Side-chain replacements in a minibinder for a plasmid stabilization protein

The target is a plasmid stabilization system protein from Alphaproteobacteria.

Target sequence: MTRPWRLTRQAEESLTEIALWTYETFGPAQAEAYEAELLDCCERIAAGEAVTQGCDVLVPGAEGLRFARAGGHHVVFVEREGAVVVVDVVHQRMDLARRVRELGH

Starting binder sequence: MTKREDYISIIIKVTTLIETYENDVEELKKSGDPAAKRKIANLIPKIEDLKSRLGKEIEKFIKWEASQ

Co-folded model of the target and the binder:
């Protein structure tokens, strides 16, 4: 059974920025397909079918935050009371560390 | 989704994001938050960048539509 999941406002904003970038670079069909790929990763995370890692391997003190790779991005999430909350979608591991620090405040 | 629908989808998403940030600016102006000035200063360049990029993508849509 797939756990319920949702996007935070930050995650929705990030997805829109990614979609705009993909649209600018590759066109509208690729932007839609790539967004579907990122959302499919969210479904797999909630189903327990994604390979995930703790963010604390990158940023000390980031306990509870996890990430999964999706295309050229990482889906950053937390698990709360049987649900998955996607808190951001970030480009590459270097951007991940900076974004995780920002979420900590 | 058709190619027209794909173009319209991104235009709506980006327009919605711009509106969200503009609303954030207005709420910060009213908030009394001691960091409001700094937060507004961070948002304004984001809003202007998005508006510029949206305009370019709308132009691509218009050219594509004229070519059909």
């Amino acid at each position: 059974m797939t756990r319920p999941w949702r996007l935070t406002r930050q995650a929705e904003e990030s997805l829109t920025e990614i979609a705009l970038w993909t649209y600018e670079t590759f066109g509208p069909a690729q932007a839609e397909a790539y967004e579907a790929e990122l959302l499919d990763c969210c479904e797999r995370i909630a189903a327990g079918e994604a390979v995930t890692q703790g963010c604390d391997v990158l940023v000390p003190g980031a306990e509870g935050l996890r990430f999964a790779r999706a295309g050229g991005h990482h889906v950053v999430f937390v698990e709360r009371e049987g649900a998955v909350v996607v808190v951001d979608v970030v480009h590459q591991r270097m951007d991940l560390a900076r974004r995780v620090r920002e979420l900590g405040h | 989704m058709t190619k027209r629908e794909d173009y319209i989808s991104i235009i709506i998403k980006v327009t919605t994001l711009i509106e969200t940030y503009e609303n954030d600016v207005e709420e910060l102006k009213k908030s009394g938050d001691p960091a409001a000035k700094r937060k507004i200063a961070n948002l304004i360049p984001k809003i202007e960048d998005l508006k510029s990029r949206l305009g370019k993508e709308i132009e691509k849509f218009i050219k594509w539509e004229a070519s059909q």

Every structure and binding outcome here is a computed prediction, with no experimental measurement behind it.

The starting binder is our first working design. Its R53, in helix 2, rests against target L20 and forms a salt bridge with target E24. Is R53E likely to hurt the interaction?

Prediction: Yes, badly. The mutant cannot be placed on the target with confidence. Reversing the charge probably turns an attraction to E24 into repulsion, and R53 stays.

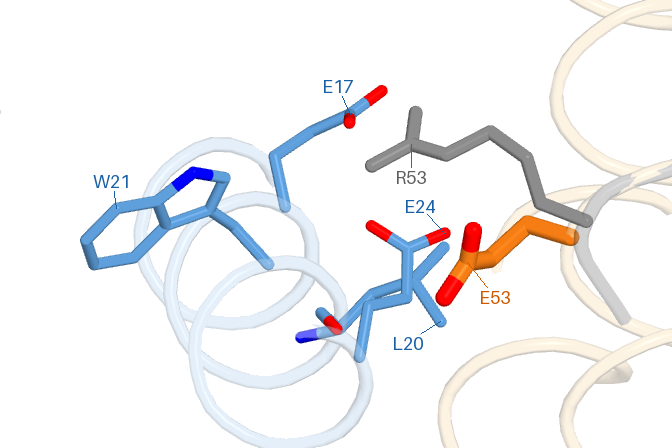
R53E overlaid on the earlier pose, with the old side chain in gray, the new one in orange, and target E17, L20, W21 and E24 in blue. Here and below, any dashes link polar atoms that lie close in one sampled model; the text counts only contacts that most of the models share.

In helix 1, binder T20 grazes target R9 and E13, while binder D24 makes a salt bridge to R9 and lies near the like-charged E13. Where does T20D/D24Y stand relative to the working design?

Prediction: Far behind, with no reliable binding geometry. Losing the bridge to R9 is a plausible cause, though this pair cannot separate the effects of the two replacements.

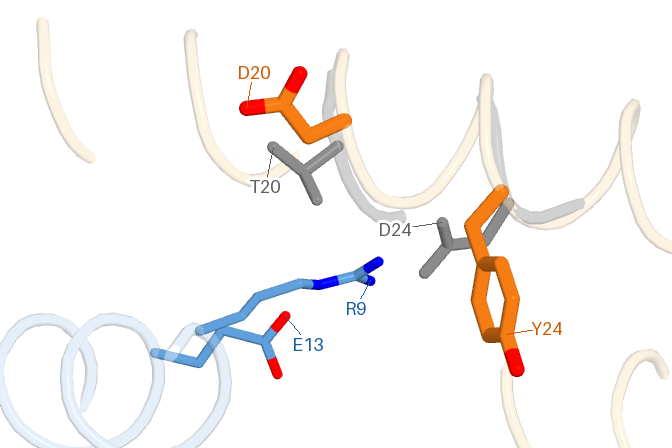
T20D/D24Y overlaid on the earlier pose, beside target R9 and E13.

Binder M1, in the opening loop, touches target E32, and binder L17 in helix 1 lies against target E13, T16 and E17. How does M1Y/L17H compare with the working design?

Prediction: It probably underperforms, and its placement is uncertain. Polar histidine may fit less well than leucine against the carbon portions of those target side chains, but M1Y could also contribute.

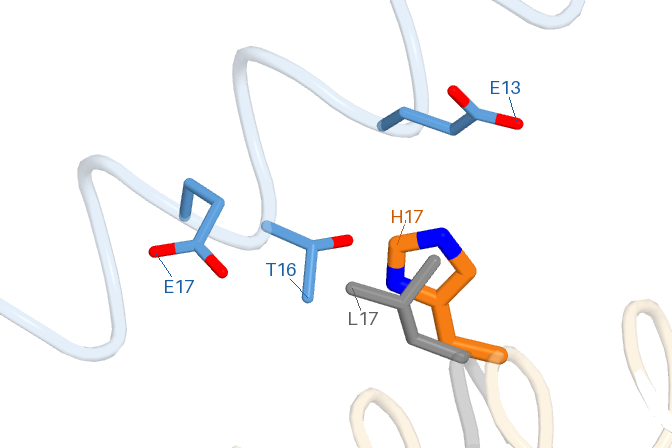
L17H with target E13, T16 and E17.

Binder D6, early in helix 1, touches target P28 and E32, putting two negative charges close together. Should we expect D6R to leave binding intact, or change it?

Prediction: Change it, much for the better. R6 forms a salt bridge with E32 and lies against target P28 and A29. Turning repulsion into attraction likely explains the gain. D6R joins the working design.

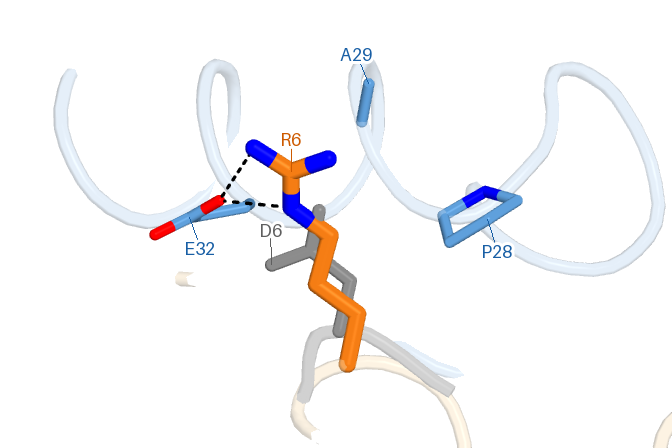
D6R with target P28, A29 and E32.

Binder V14, midway along helix 1, makes a hydrophobic contact with target L20. Is V14M likely to weaken binding?

Prediction: Yes, it is. M14 keeps L20 and reaches target E24, and binder E57 gains a hydrogen bond to target Y23. However, binder M1, K3 and R6 lose contact with target E32, P28 and A29, respectively. The longer side chain may shift the helix and loosen its first turns.

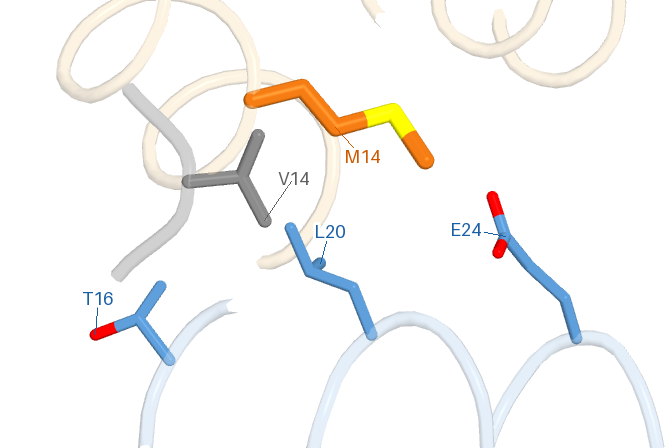
V14M with target T16, L20 and E24.

Next door, binder K13 forms a salt bridge with target E35. Where does K13S stand against the working design?

Prediction: Behind it. S13 only brushes target T16. Serine is short and uncharged, so the missing bridge to E35 is the likely cost.

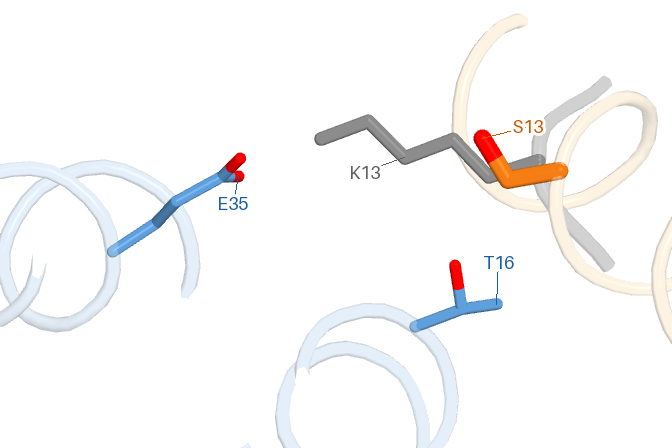
K13S with target T16 and E35.

In the working design's current model, binder R53 bridges to both E17 and E24 on the target and leans against L20 and E24. How does R53K, which keeps the positive charge, compare?

Prediction: It underperforms by a wide margin. K53 still touches L20 and E24 but makes neither salt bridge, and the contacts of binder R6 and Y7 rearrange around target Y23. Charge alone seems insufficient: arginine's broad guanidinium group may reach the acids in a way lysine cannot.

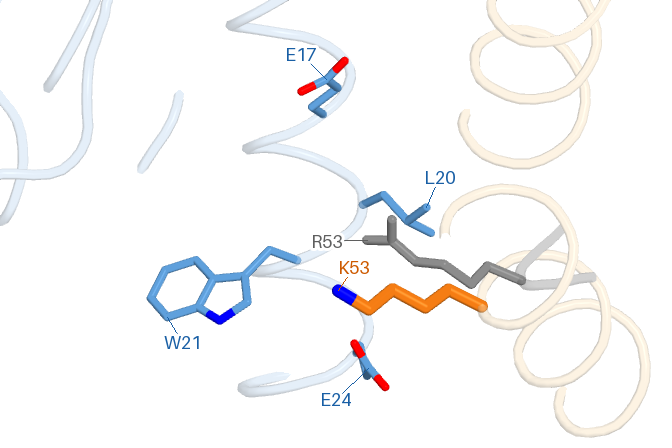
R53K with target E17, L20, W21 and E24.

Binder R6 touches target P28 and A29 and pairs with target E32. Would R6Y preserve binding, or alter it?

Prediction: Alter it, much for the worse. No dependable bound arrangement emerges. Tyrosine is large but neutral, which suggests that arginine's advantage over aspartate involves more than adding bulk or removing a negative charge.

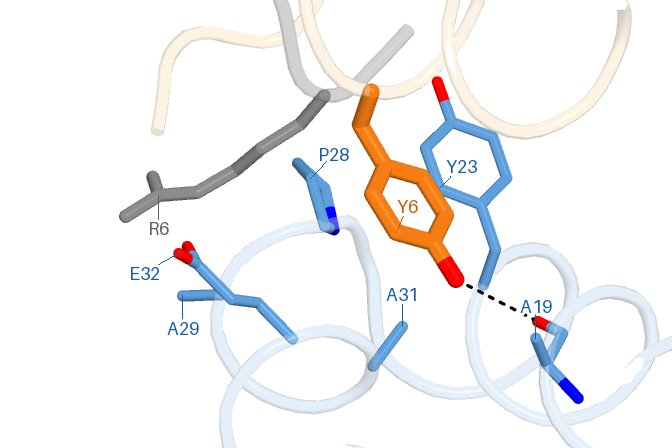
R6Y with target residues including Y23, P28, A29 and E32.

On helix 2, binder R53 touches target L20 and bridges to E17 and E24, while binder E57 sits near the like-charged E24. Is R53M/E57T likely to hurt the interaction?

Prediction: Yes, severely. M53 touches target L20 and W21, while T57 meets target Y23 and hydrogen bonds to E24. Binder K60 gains a bridge to E24, but the R53 bridges vanish, as does the one from binder K13 to target E35. Binder K46 also approaches the like-charged target R99. These electrostatic costs probably outweigh the new contacts.

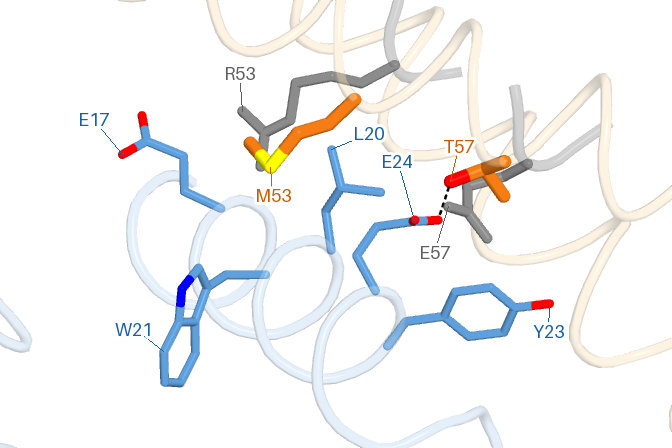
R53M/E57T with target E17, L20, W21, Y23 and E24.

Back on helix 1, binder V14 sits against target L20. Where does V14Y rank relative to the working design?

Prediction: Below it. Y14 keeps L20 and hydrogen bonds to target E24, and binder K13 and T20 gain contacts. Yet binder M1, K3 and R6 lose the same contacts as with V14M, again suggesting that a long side chain here displaces the start of the helix.

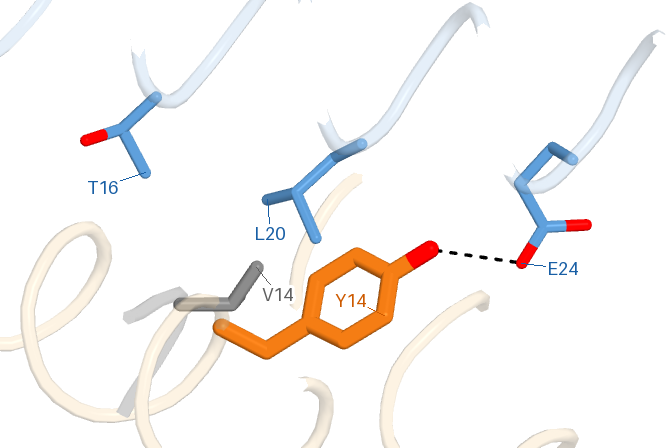
V14Y with target T16, L20 and E24.

Binder D24 pairs with target R9 while lying close to target E13. How does D24Y perform on its own?

Prediction: Far worse than the working design, and without a trustworthy pose. This replacement is damaging even without T20D. The salt bridge to R9 appears to be worth more than any relief from repulsion by E13, though tyrosine's bulk may matter too.

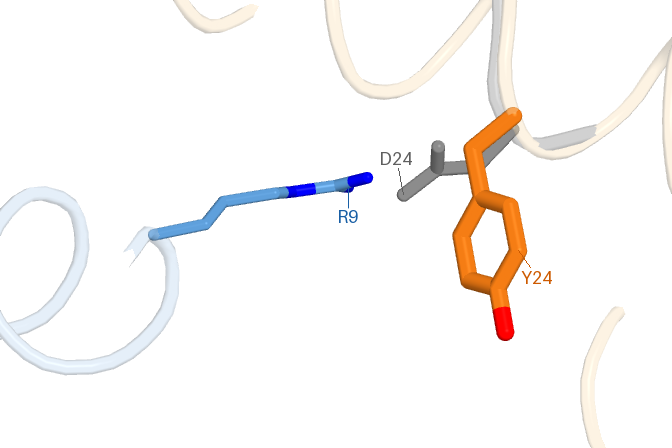
D24Y overlaid on the earlier pose, beside target R9.

Binder K3, at the start of helix 1, contacts target P28, and binder D24 bridges to target R9. Should we expect K3L/D24Y to leave binding intact, or change it?

Prediction: Change it, greatly for the worse. The binder's position is again unresolved. D24Y alone could account for that, so this mutant says little about leucine at position 3.

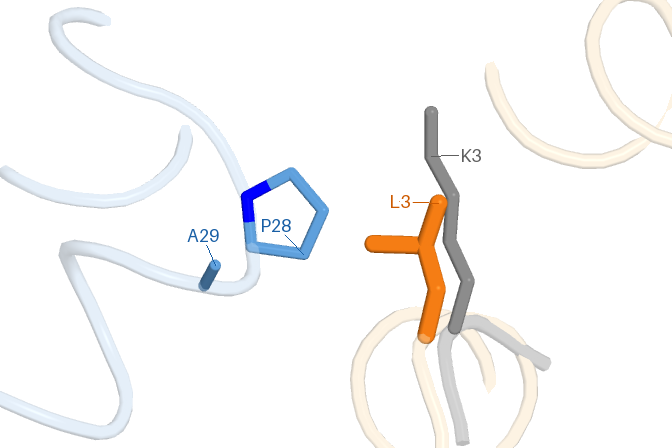
K3L overlaid on the earlier pose, beside target P28 and A29.

Binder I10 in helix 1 nestles among target A19, L20 and Y23, while binder L50 in helix 2 skims target E17 and L20. Is I10W/L50Y likely to harm binding?

Prediction: Yes, a great deal. The mutant has no convincing placement. Two large aromatic side chains may crowd the interface, but neither can be blamed individually.

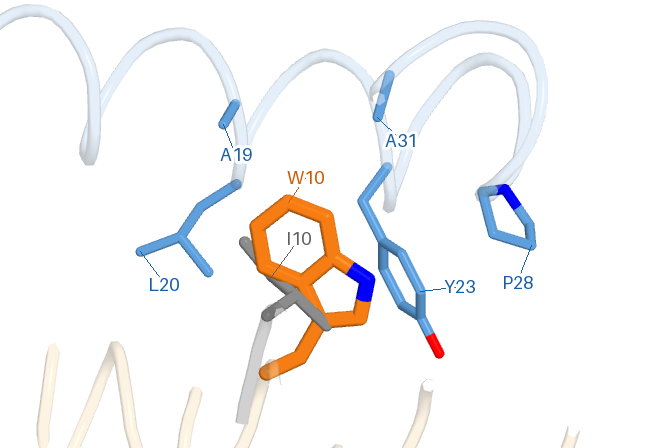
I10W with target residues including A19, L20 and Y23.

Binder E57 holds its negative charge close to target E24. Where does E57V stand relative to the working design?

Prediction: Ahead of it. V57 settles against target Y23 and binder Y7 gains contact with target P28, although binder I10 loses its contact with Y23. Valine probably helps by removing repulsion and offering the aromatic ring a nonpolar neighbor. E57V is carried forward alongside D6R.

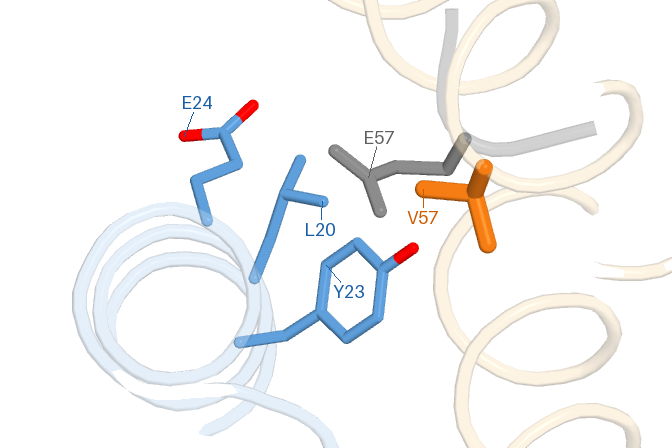
E57V with target L20, Y23 and E24.

Binder K3 now only grazes target P28, and binder K60 in helix 2 makes marginal contact with target Y23. How does K3M/K60D compare with the working design?

Prediction: It probably outperforms it. M3 lies against P28, D60 touches Y23 and hydrogen bonds to it, and binder I10 regains Y23. Methionine suits proline's nonpolar ring, and aspartate can accept a hydrogen bond from tyrosine's hydroxyl. Either or both may explain the gain, and both enter the working design.

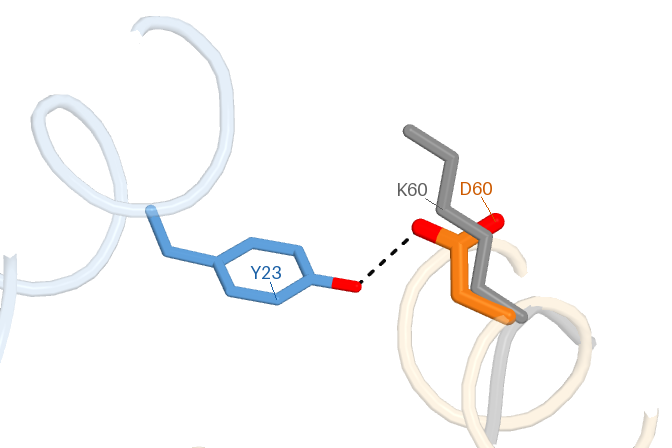
K60D with target Y23.

Binder T20 has only glancing contact with target R9 and E13. Would T20G leave binding intact, or change it?

Prediction: Leave it about intact. The G20 backbone hydrogen bonds to R9. Threonine's side chain may contribute little, or the new bond may offset glycine's tendency to weaken helices. The working design keeps T20.

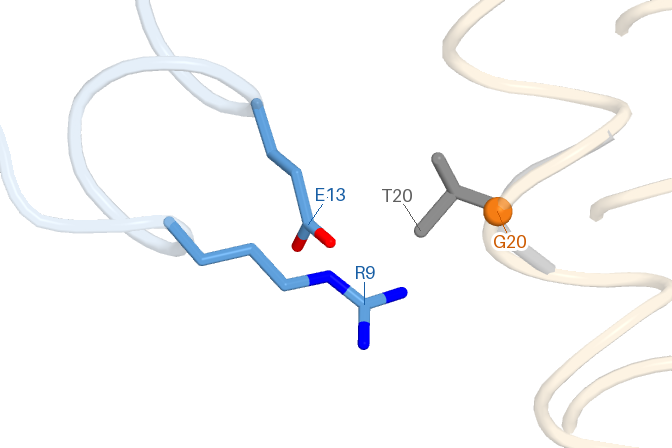
T20G with target R9 and E13.

Binder I10 currently touches target A19 and Y23. Is I10V likely to hurt the interaction?

Prediction: No, it probably stays about the same. Valine, one carbon smaller, loses A19 but retains Y23. A compact hydrophobic residue seems sufficient here, though with no clear gain I10 remains.

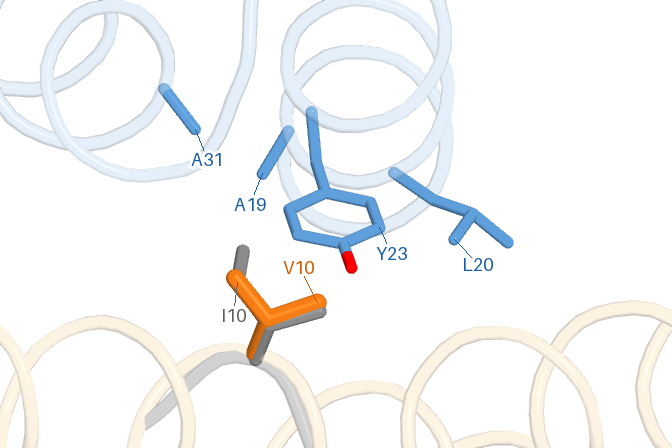
I10V with target A19, L20, Y23 and A31.

Binder K13 pairs with target E35, while binder R53 touches target L20 and pairs with E24. Where does K13R/R53I stand against the working design?

Prediction: Far behind. R13 keeps the E35 bridge and adds packing and a hydrogen bond with target T16. I53 retains L20 but cannot bridge to E24, and binder I10 loses target A19. That missing bridge is the likeliest cause, in line with the other R53 mutants, although K13R is not tested alone.

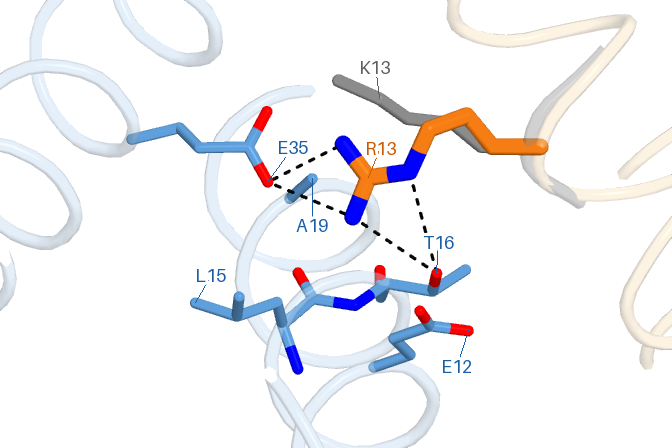
K13R with target residues including T16 and E35.

Binder V14 still rests on target L20. How does V14I measure up to the working design?

Prediction: It roughly matches it, so V14 stays. I14 keeps the same L20 contact. Isoleucine is compact and branches near the backbone like valine, which may be why it is tolerated better than methionine or tyrosine.

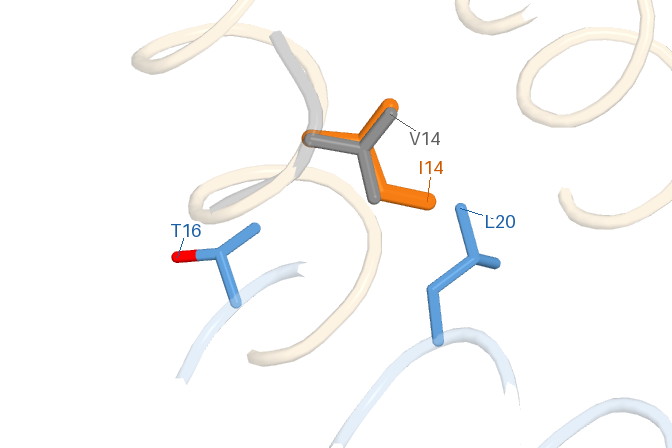
V14I with target T16 and L20.

The best design overall is K3M/D6R/E57V/K60D. It is predicted to bind far better than the starting binder, and its interface is modelled with confidence.

Final binder sequence: MTMRERYISIIIKVTTLIETYENDVEELKKSGDPAAKRKIANLIPKIEDLKSRLGKVIEDFIKWEASQ

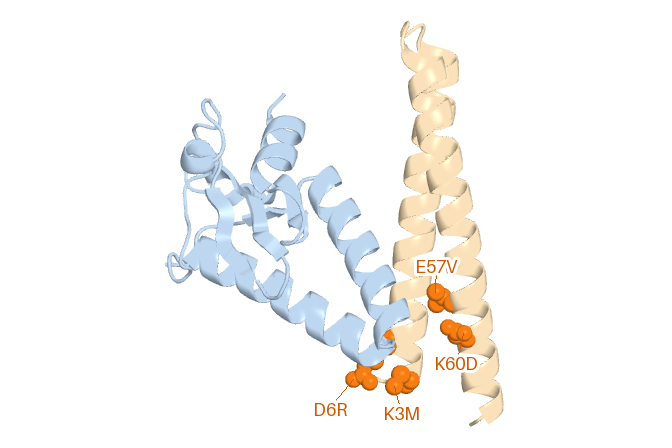
The whole final complex, with the target in pale blue, the binder in pale orange and the K3M/D6R/E57V/K60D side chains as orange spheres.

For this target, the predictions favor a compact hydrophobic center surrounded by complementary charges. The binder does best with arginine at 6 for target E32, a positive side chain such as lysine at 13 for target E35, arginine specifically at 53 for target E24, and aspartate at 24 for target R9.

In the center, they favor isoleucine or valine at binder positions 10 and 14, facing the patch formed by target A19, L20 and Y23, and a small nonpolar residue such as valine at 57. The best model also places binder M3 against target P28, binder D60 on target Y23, and binder L17 and Y21 along target E13, though their individual contributions are not isolated.

The predictions argue against acids facing target E24 or E32, long or bulky side chains at binder position 14, paired large aromatics at 10 and 50, and giving up any of those salt bridges in exchange for extra packing.